# An antibody Fv against a Streptomyces STAS domain protein

Our target is a STAS domain-containing protein from Streptomyces, possibly a single domain of it. The site we are looking at combines helices, a loop and nearby strand residues.

Target sequence: MAEERMTDREQVGNLGKLTVVAAATDGIRVLSPAGEIDYTNAETLRQALDVTGITRPRIVVDLRQVTFMDSTGVNILIAAYQAVTAAEGWIRLAAPTQAVLRVLQLVGIDSFIACRPTLREALTP

Starting Fv: VH: QVQLQESGAGLVKPSETLSLTCGVAGGSISYHFLSWIRQPPGKGLEWIGEIKVSGSTKYNPSLKSRVTISVDTSKSQFSLKLSSVTAADTAVYYCARSTDDDDHPTLIAYWGQGTLVTVSS VL: DIQMTQSPSILSASVGDRVTITCRASQSEFSIYAWYQQKPGKAPTLVIYDSTKLASGVPSRFSGTESGTEFTLTISSLQPDDFATYYCQQRSLLTLTFGQGTKLEIK

Every structure and outcome here is computed, with a model's score for the interface taking the place of an experiment. Numbering runs sequentially along each chain. Binder residues are marked VH or VL, and the rest belong to the target. Each variant is built on, and compared with, the best so far, which we call the working design.

## 1. VL p.Phe30Leu

We begin in CDR-L1, where VL Phe30 rests against the target's Ile78, Tyr81, Gln82 and Phe112. Leucine ranks better, and we keep it. It holds all those contacts except Ile78, so a smaller hydrophobic side chain may fit this patch more comfortably.

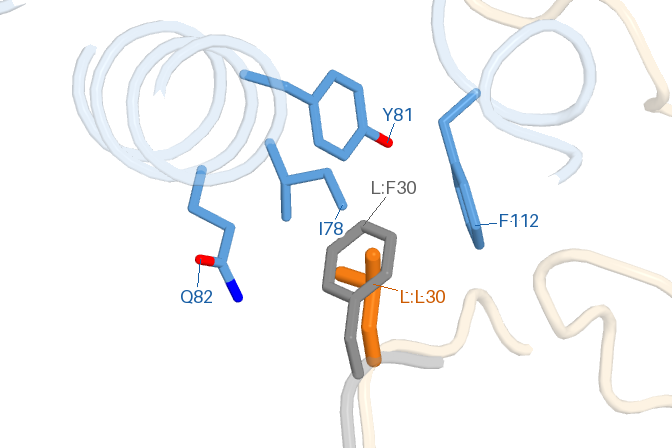
VL p.Phe30Leu beside Ile78, Tyr81, Gln82 and Phe112, with the old side chain gray, the new one orange and target residues blue. Throughout, dashed lines are the polar contacts of just the one model drawn; the text follows the consensus of the predictions, so the two can differ.

## 2. VH p.Ser56Arg

In CDR-H2, VH Ser56 touches Gln105. Arginine is predicted to be beneficial and joins the working design. It adds a hydrogen bond to the Gln105 backbone and a salt bridge with Asp110, suggesting that its reach and positive charge are useful.

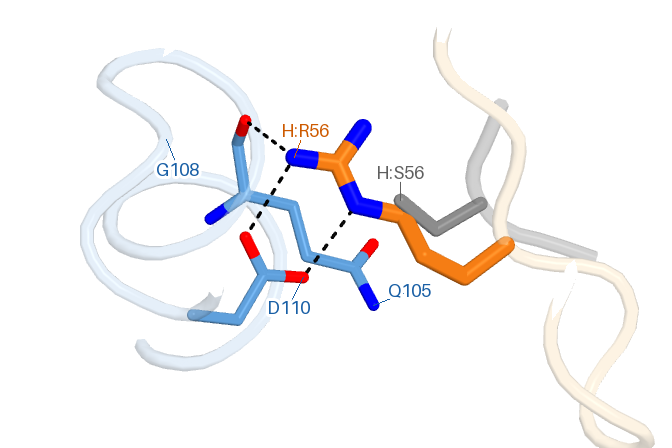
VH p.Ser56Arg near the target's Gln105, Gly108 and Asp110.

## 3. VH p.Arg56Leu

Now leucine replaces that arginine, the partner of Gln105 and Asp110. The variant ranks far worse, and the model cannot place it reliably. A plausible reason is that a purely hydrocarbon side chain cannot satisfy these polar neighbors.

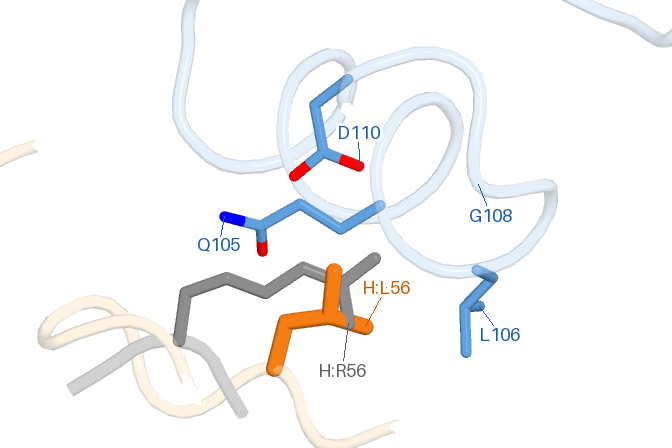
VH p.Arg56Leu with the target's Gln105, Leu106, Gly108 and Asp110.

## 4. VH p.Thr57Ile

Next door, VH Thr57 makes no consistent contact with the target. Isoleucine is predicted to be strongly deleterious. It makes none either, so direct contacts do not explain the result. Contacts shift in CDR-H3 and VL, hinting at an indirect structural effect.

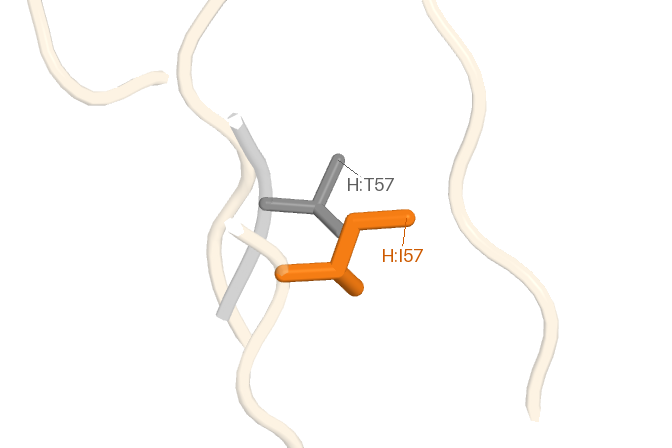
VH p.Thr57Ile, with no target residue near enough to draw.

## 5. VH p.Phe33Tyr

VH Phe33, in CDR-H1, lies against Asp110, and tyrosine adds just a hydroxyl. The result is far inferior by the score, even though tyrosine hydrogen-bonds to Asp110. Perhaps accommodating and desolvating the hydroxyl costs more than the bond returns.

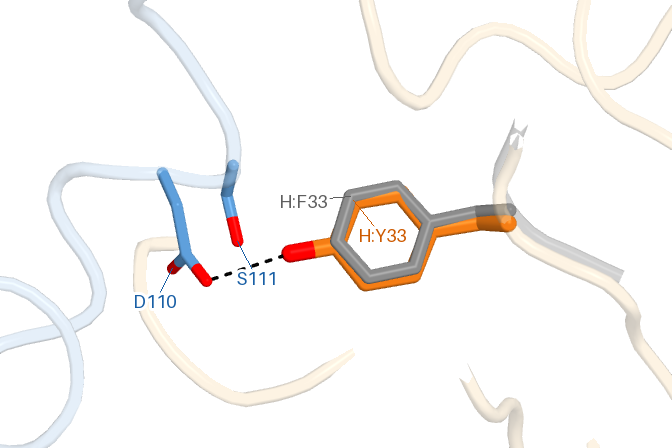
VH p.Phe33Tyr beside the target's Asp110 and Ser111.

## 6. VH p.Arg56Asp and VL p.Arg91Tyr

Here two arginines change together. VH Arg56 engages Gln105 and Asp110, while VL Arg91, in CDR-L3, hydrogen-bonds to Ser111 and touches Phe112. The pair is expected to reduce affinity sharply, and no dependable complex emerges. Repulsion between VH Asp56 and Asp110 is plausible, but we cannot separate the replacements.

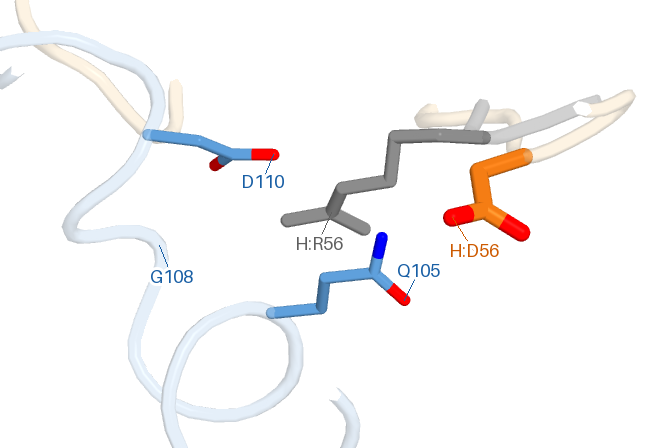
VH p.Arg56Asp laid onto the earlier design's pose, near Gln105, Gly108 and Asp110.

## 7. VL p.Ser92Met

VL Ser92, in CDR-L3, only grazes Ser111 and Phe112. Methionine ranks far worse. It gains no closer contact, while VH Arg56 loses its salt bridge and hydrogen bond, and VL Arg91 loses its bond to Ser111. The extra bulk may disturb how the Fv sits.

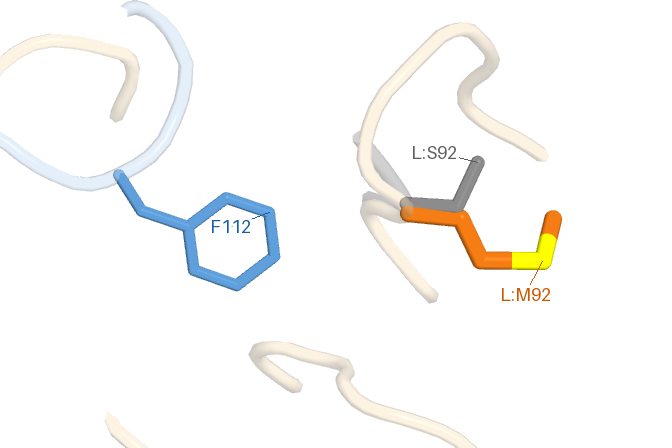
VL p.Ser92Met near the target's Phe112.

## 8. VL p.Leu30Asp

Back in CDR-L1, VL Leu30 now leans on Gln82 and Phe112. Aspartate is predicted to be highly deleterious, leaving the binding arrangement uncertain. Burying a charge against this largely hydrophobic patch is probably costly.

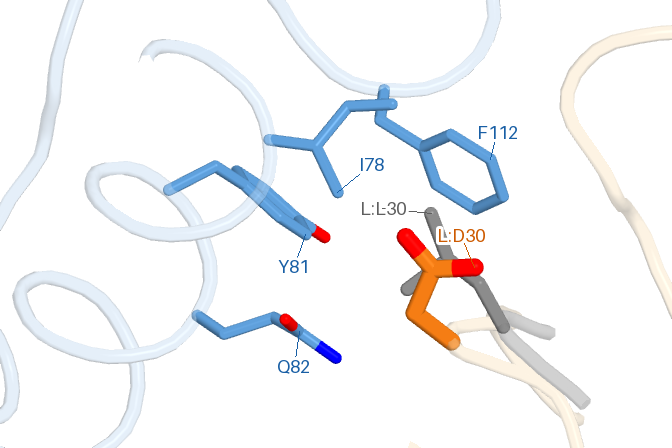
VL p.Leu30Asp laid onto the earlier design's pose, beside Ile78, Tyr81, Gln82 and Phe112.

## 9. VH p.Arg56Ser and VH p.Thr106Ser

Recall that VH Arg56 bonds to Gln105 and Asp110. VH Thr106, in CDR-H3, touches Ser111 and hydrogen-bonds to its backbone. Serine at both positions is superior by the score, and both go forward.

VH Ser56 still touches Gln105, VH Ser106 keeps the backbone bond, and VH Lys52 now pairs with Asp110. Notice that this design differs from variant 1 only at VH position 106, yet outranks it. That points to a benefit from removing threonine's methyl group, perhaps by easing crowding. Whether the return to VH Ser56 also helps remains open.

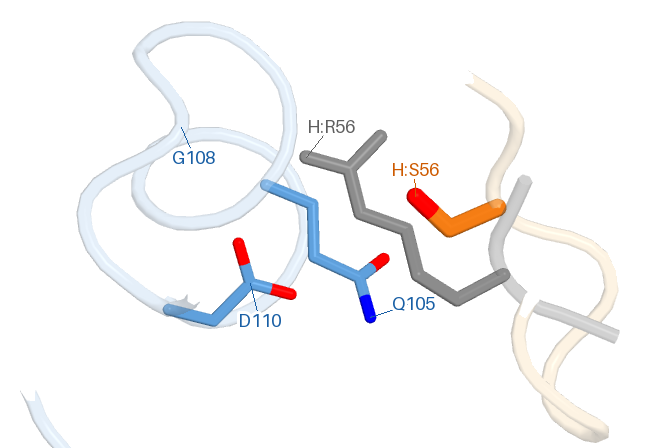
VH p.Arg56Ser near the target's Gln105, Gly108 and Asp110.

## 10. VL p.Leu30Ile

VL Leu30, against Gln82 and Phe112, is exchanged for its isomer. The replacement is predicted to be neutral, so leucine stays. Isoleucine reaches Tyr81 as well, but the patch appears content with either branching pattern.

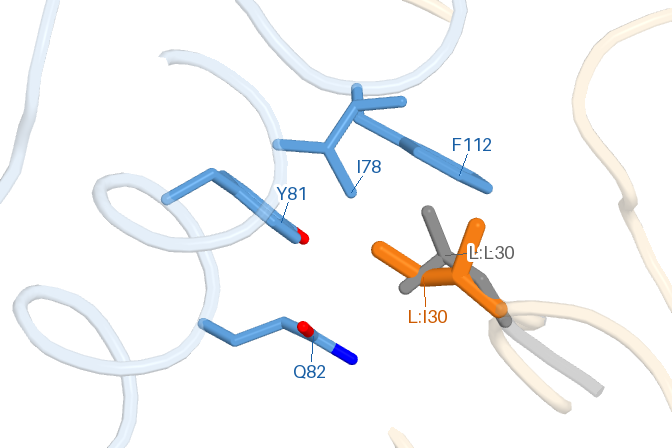
VL p.Leu30Ile beside the target's Ile78, Tyr81, Gln82 and Phe112.

## 11. VL p.Arg91Gln

In the working design, VL Arg91 merely brushes Ser111 and Phe112. Glutamine ranks about the same and is not kept. It settles against Ser111, suggesting that positive charge is dispensable here.

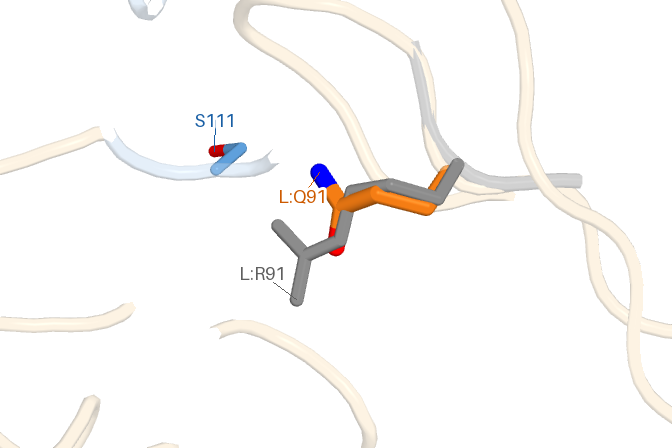
VL p.Arg91Gln next to the target's Ser111.

## 12. VH p.Asp102Asn

In CDR-H3, VH Asp102 contacts Arg92 and Ala114 and forms a salt bridge with Arg116. Its neutral counterpart is expected to enhance affinity, and we carry it forward.

Asparagine still touches Arg92, and it hydrogen-bonds to Arg116 and the backbones of Glu121 and Thr124. An amide can donate hydrogen bonds as well as accept them, which may outweigh the lost charge pairing. Meanwhile, VH Lys58 moves from Asp110 and Ser111 to the backbones of Gln105 and Leu106.

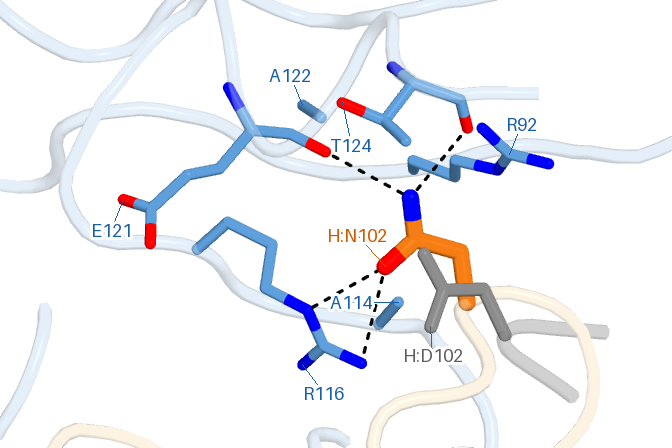
VH p.Asp102Asn among the target's Arg92, Ala114, Arg116, Glu121, Ala122 and Thr124.

## 13. VL p.Leu93Phe

VL Leu93, in CDR-L3, sits against Ile109 and Phe112. Phenylalanine is comparable by the score, so leucine remains. The ring also reaches Ile78, so there seems to be room for it, but little reward.

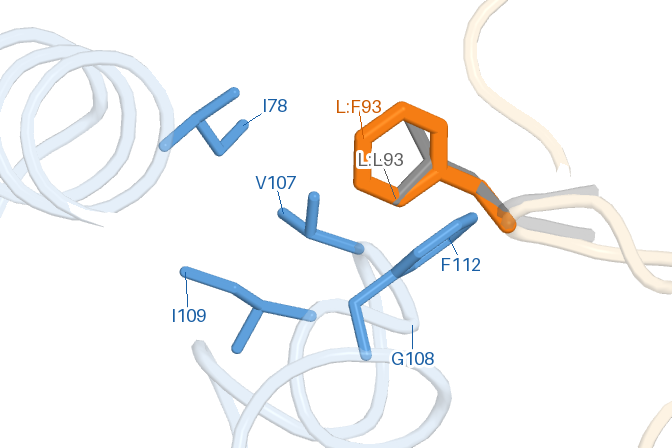
VL p.Leu93Phe with the target's Ile78, Val107, Gly108, Ile109 and Phe112.

## 14. VH p.Ser54Gly and VL p.Ile32Pro

VH Ser54, in CDR-H2, hydrogen-bonds to Gln105, and VL Ile32, in CDR-L1, contacts Phe112. Together, the replacements rank far worse. Both interactions disappear, with glycine just skimming Gln105 and proline just skimming Tyr81. Either loss, or a change in loop shape, could be responsible.

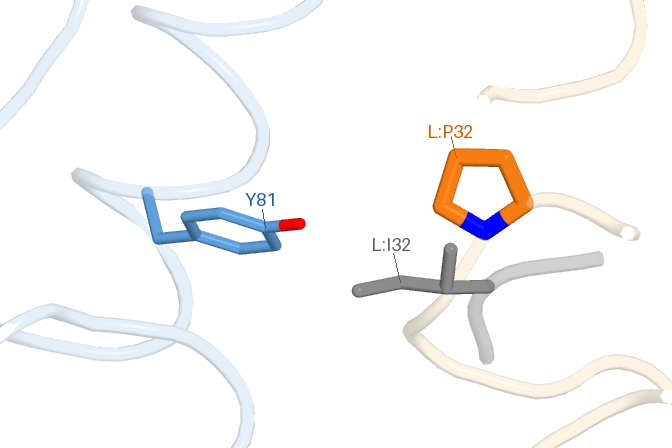
VL p.Ile32Pro near Tyr81, with the old binder laid onto the new pose.

## 15. VH p.Asp103Gly

VH Asp103, in CDR-H3, forms a salt bridge with Arg92. Glycine is inferior by the score and makes no lasting target contact. The missing charge pair is the likely cost, possibly along with a looser loop.

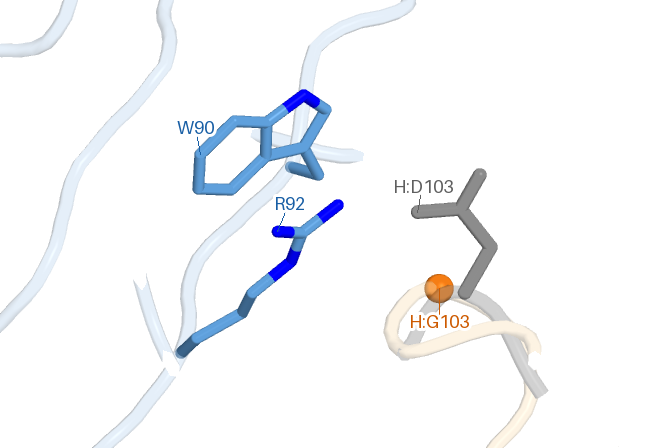
VH p.Asp103Gly near the target's Trp90 and Arg92.

## 16. VH p.Pro105Gly

Further along that loop, VH Pro105 nestles against Phe112, Ile113 and Ala114. Glycine is expected to reduce affinity greatly. Those contacts vanish, and some from CDR-H1 go too. Proline probably supplies both a nonpolar surface and backbone rigidity.

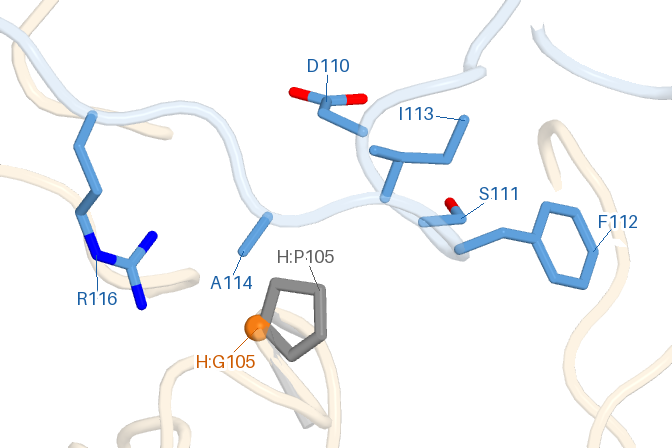
VH p.Pro105Gly beside the target's Asp110 to Ala114 and Arg116.

## 17. VL p.Ser31Ile

VL Ser31, in CDR-L1, has only glancing contact with Phe112. Isoleucine is predicted to be neutral, and serine stays. The larger side chain remains just as peripheral, which probably explains the indifference.

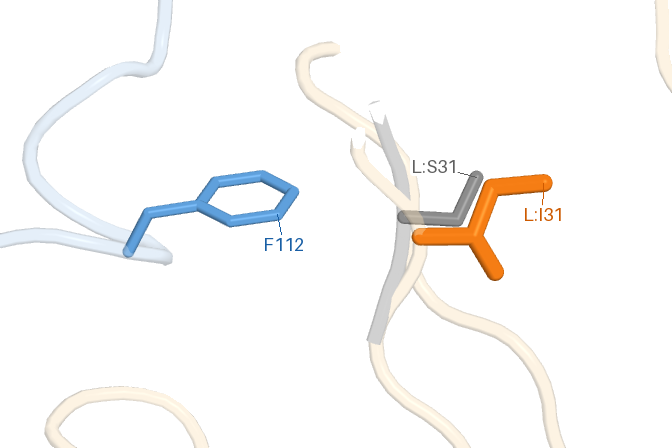
VL p.Ser31Ile near the target's Phe112.

## What the target wants

The best design overall is variant 12, which differs from the start by VL p.Phe30Leu, VH p.Asp102Asn and VH p.Thr106Ser. It ranks far better than the start, and its interface is confidently predicted.

Final Fv: VH: QVQLQESGAGLVKPSETLSLTCGVAGGSISYHFLSWIRQPPGKGLEWIGEIKVSGSTKYNPSLKSRVTISVDTSKSQFSLKLSSVTAADTAVYYCARSTDDNDHPSLIAYWGQGTLVTVSS VL: DIQMTQSPSILSASVGDRVTITCRASQSELSIYAWYQQKPGKAPTLVIYDSTKLASGVPSRFSGTESGTEFTLTISSLQPDDFATYYCQQRSLLTLTFGQGTKLEIK

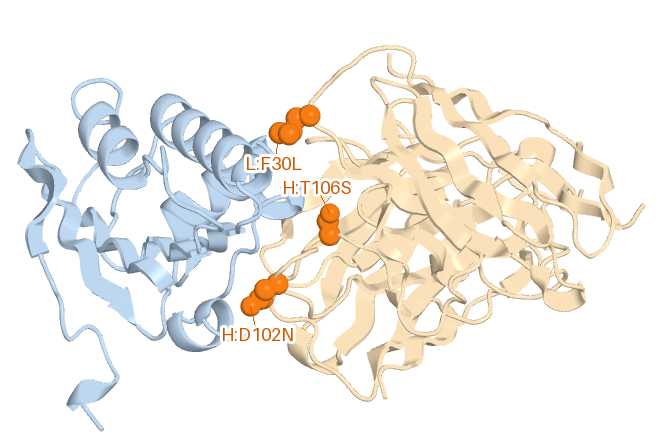
The final complex, with the target pale blue, the binder pale orange and side chains that differ from the start as orange spheres.

The predictions favor nonpolar contact around Phe112, supplied by VH Pro105, VL Ile32, leucine or isoleucine at VL 30, and leucine or phenylalanine at VL 93. Around that core, they favor matched polar groups: an amide at VH 102 for Arg116 and nearby backbone, an acid at VH 103 for Arg92, and serine at VH 106 for Ser111. Polar residues at VH 52, 54, 56 and 58 meet the stretch from Gln105 to Asp110, while VH 33 does better with phenylalanine than tyrosine.

They disfavor aspartate at VL 30, leucine at VH 56, and glycine at VH 103 or 105. They also caution against bulkier hydrophobic residues at VH 57 and VL 92, even though those positions make little or no contact with the target.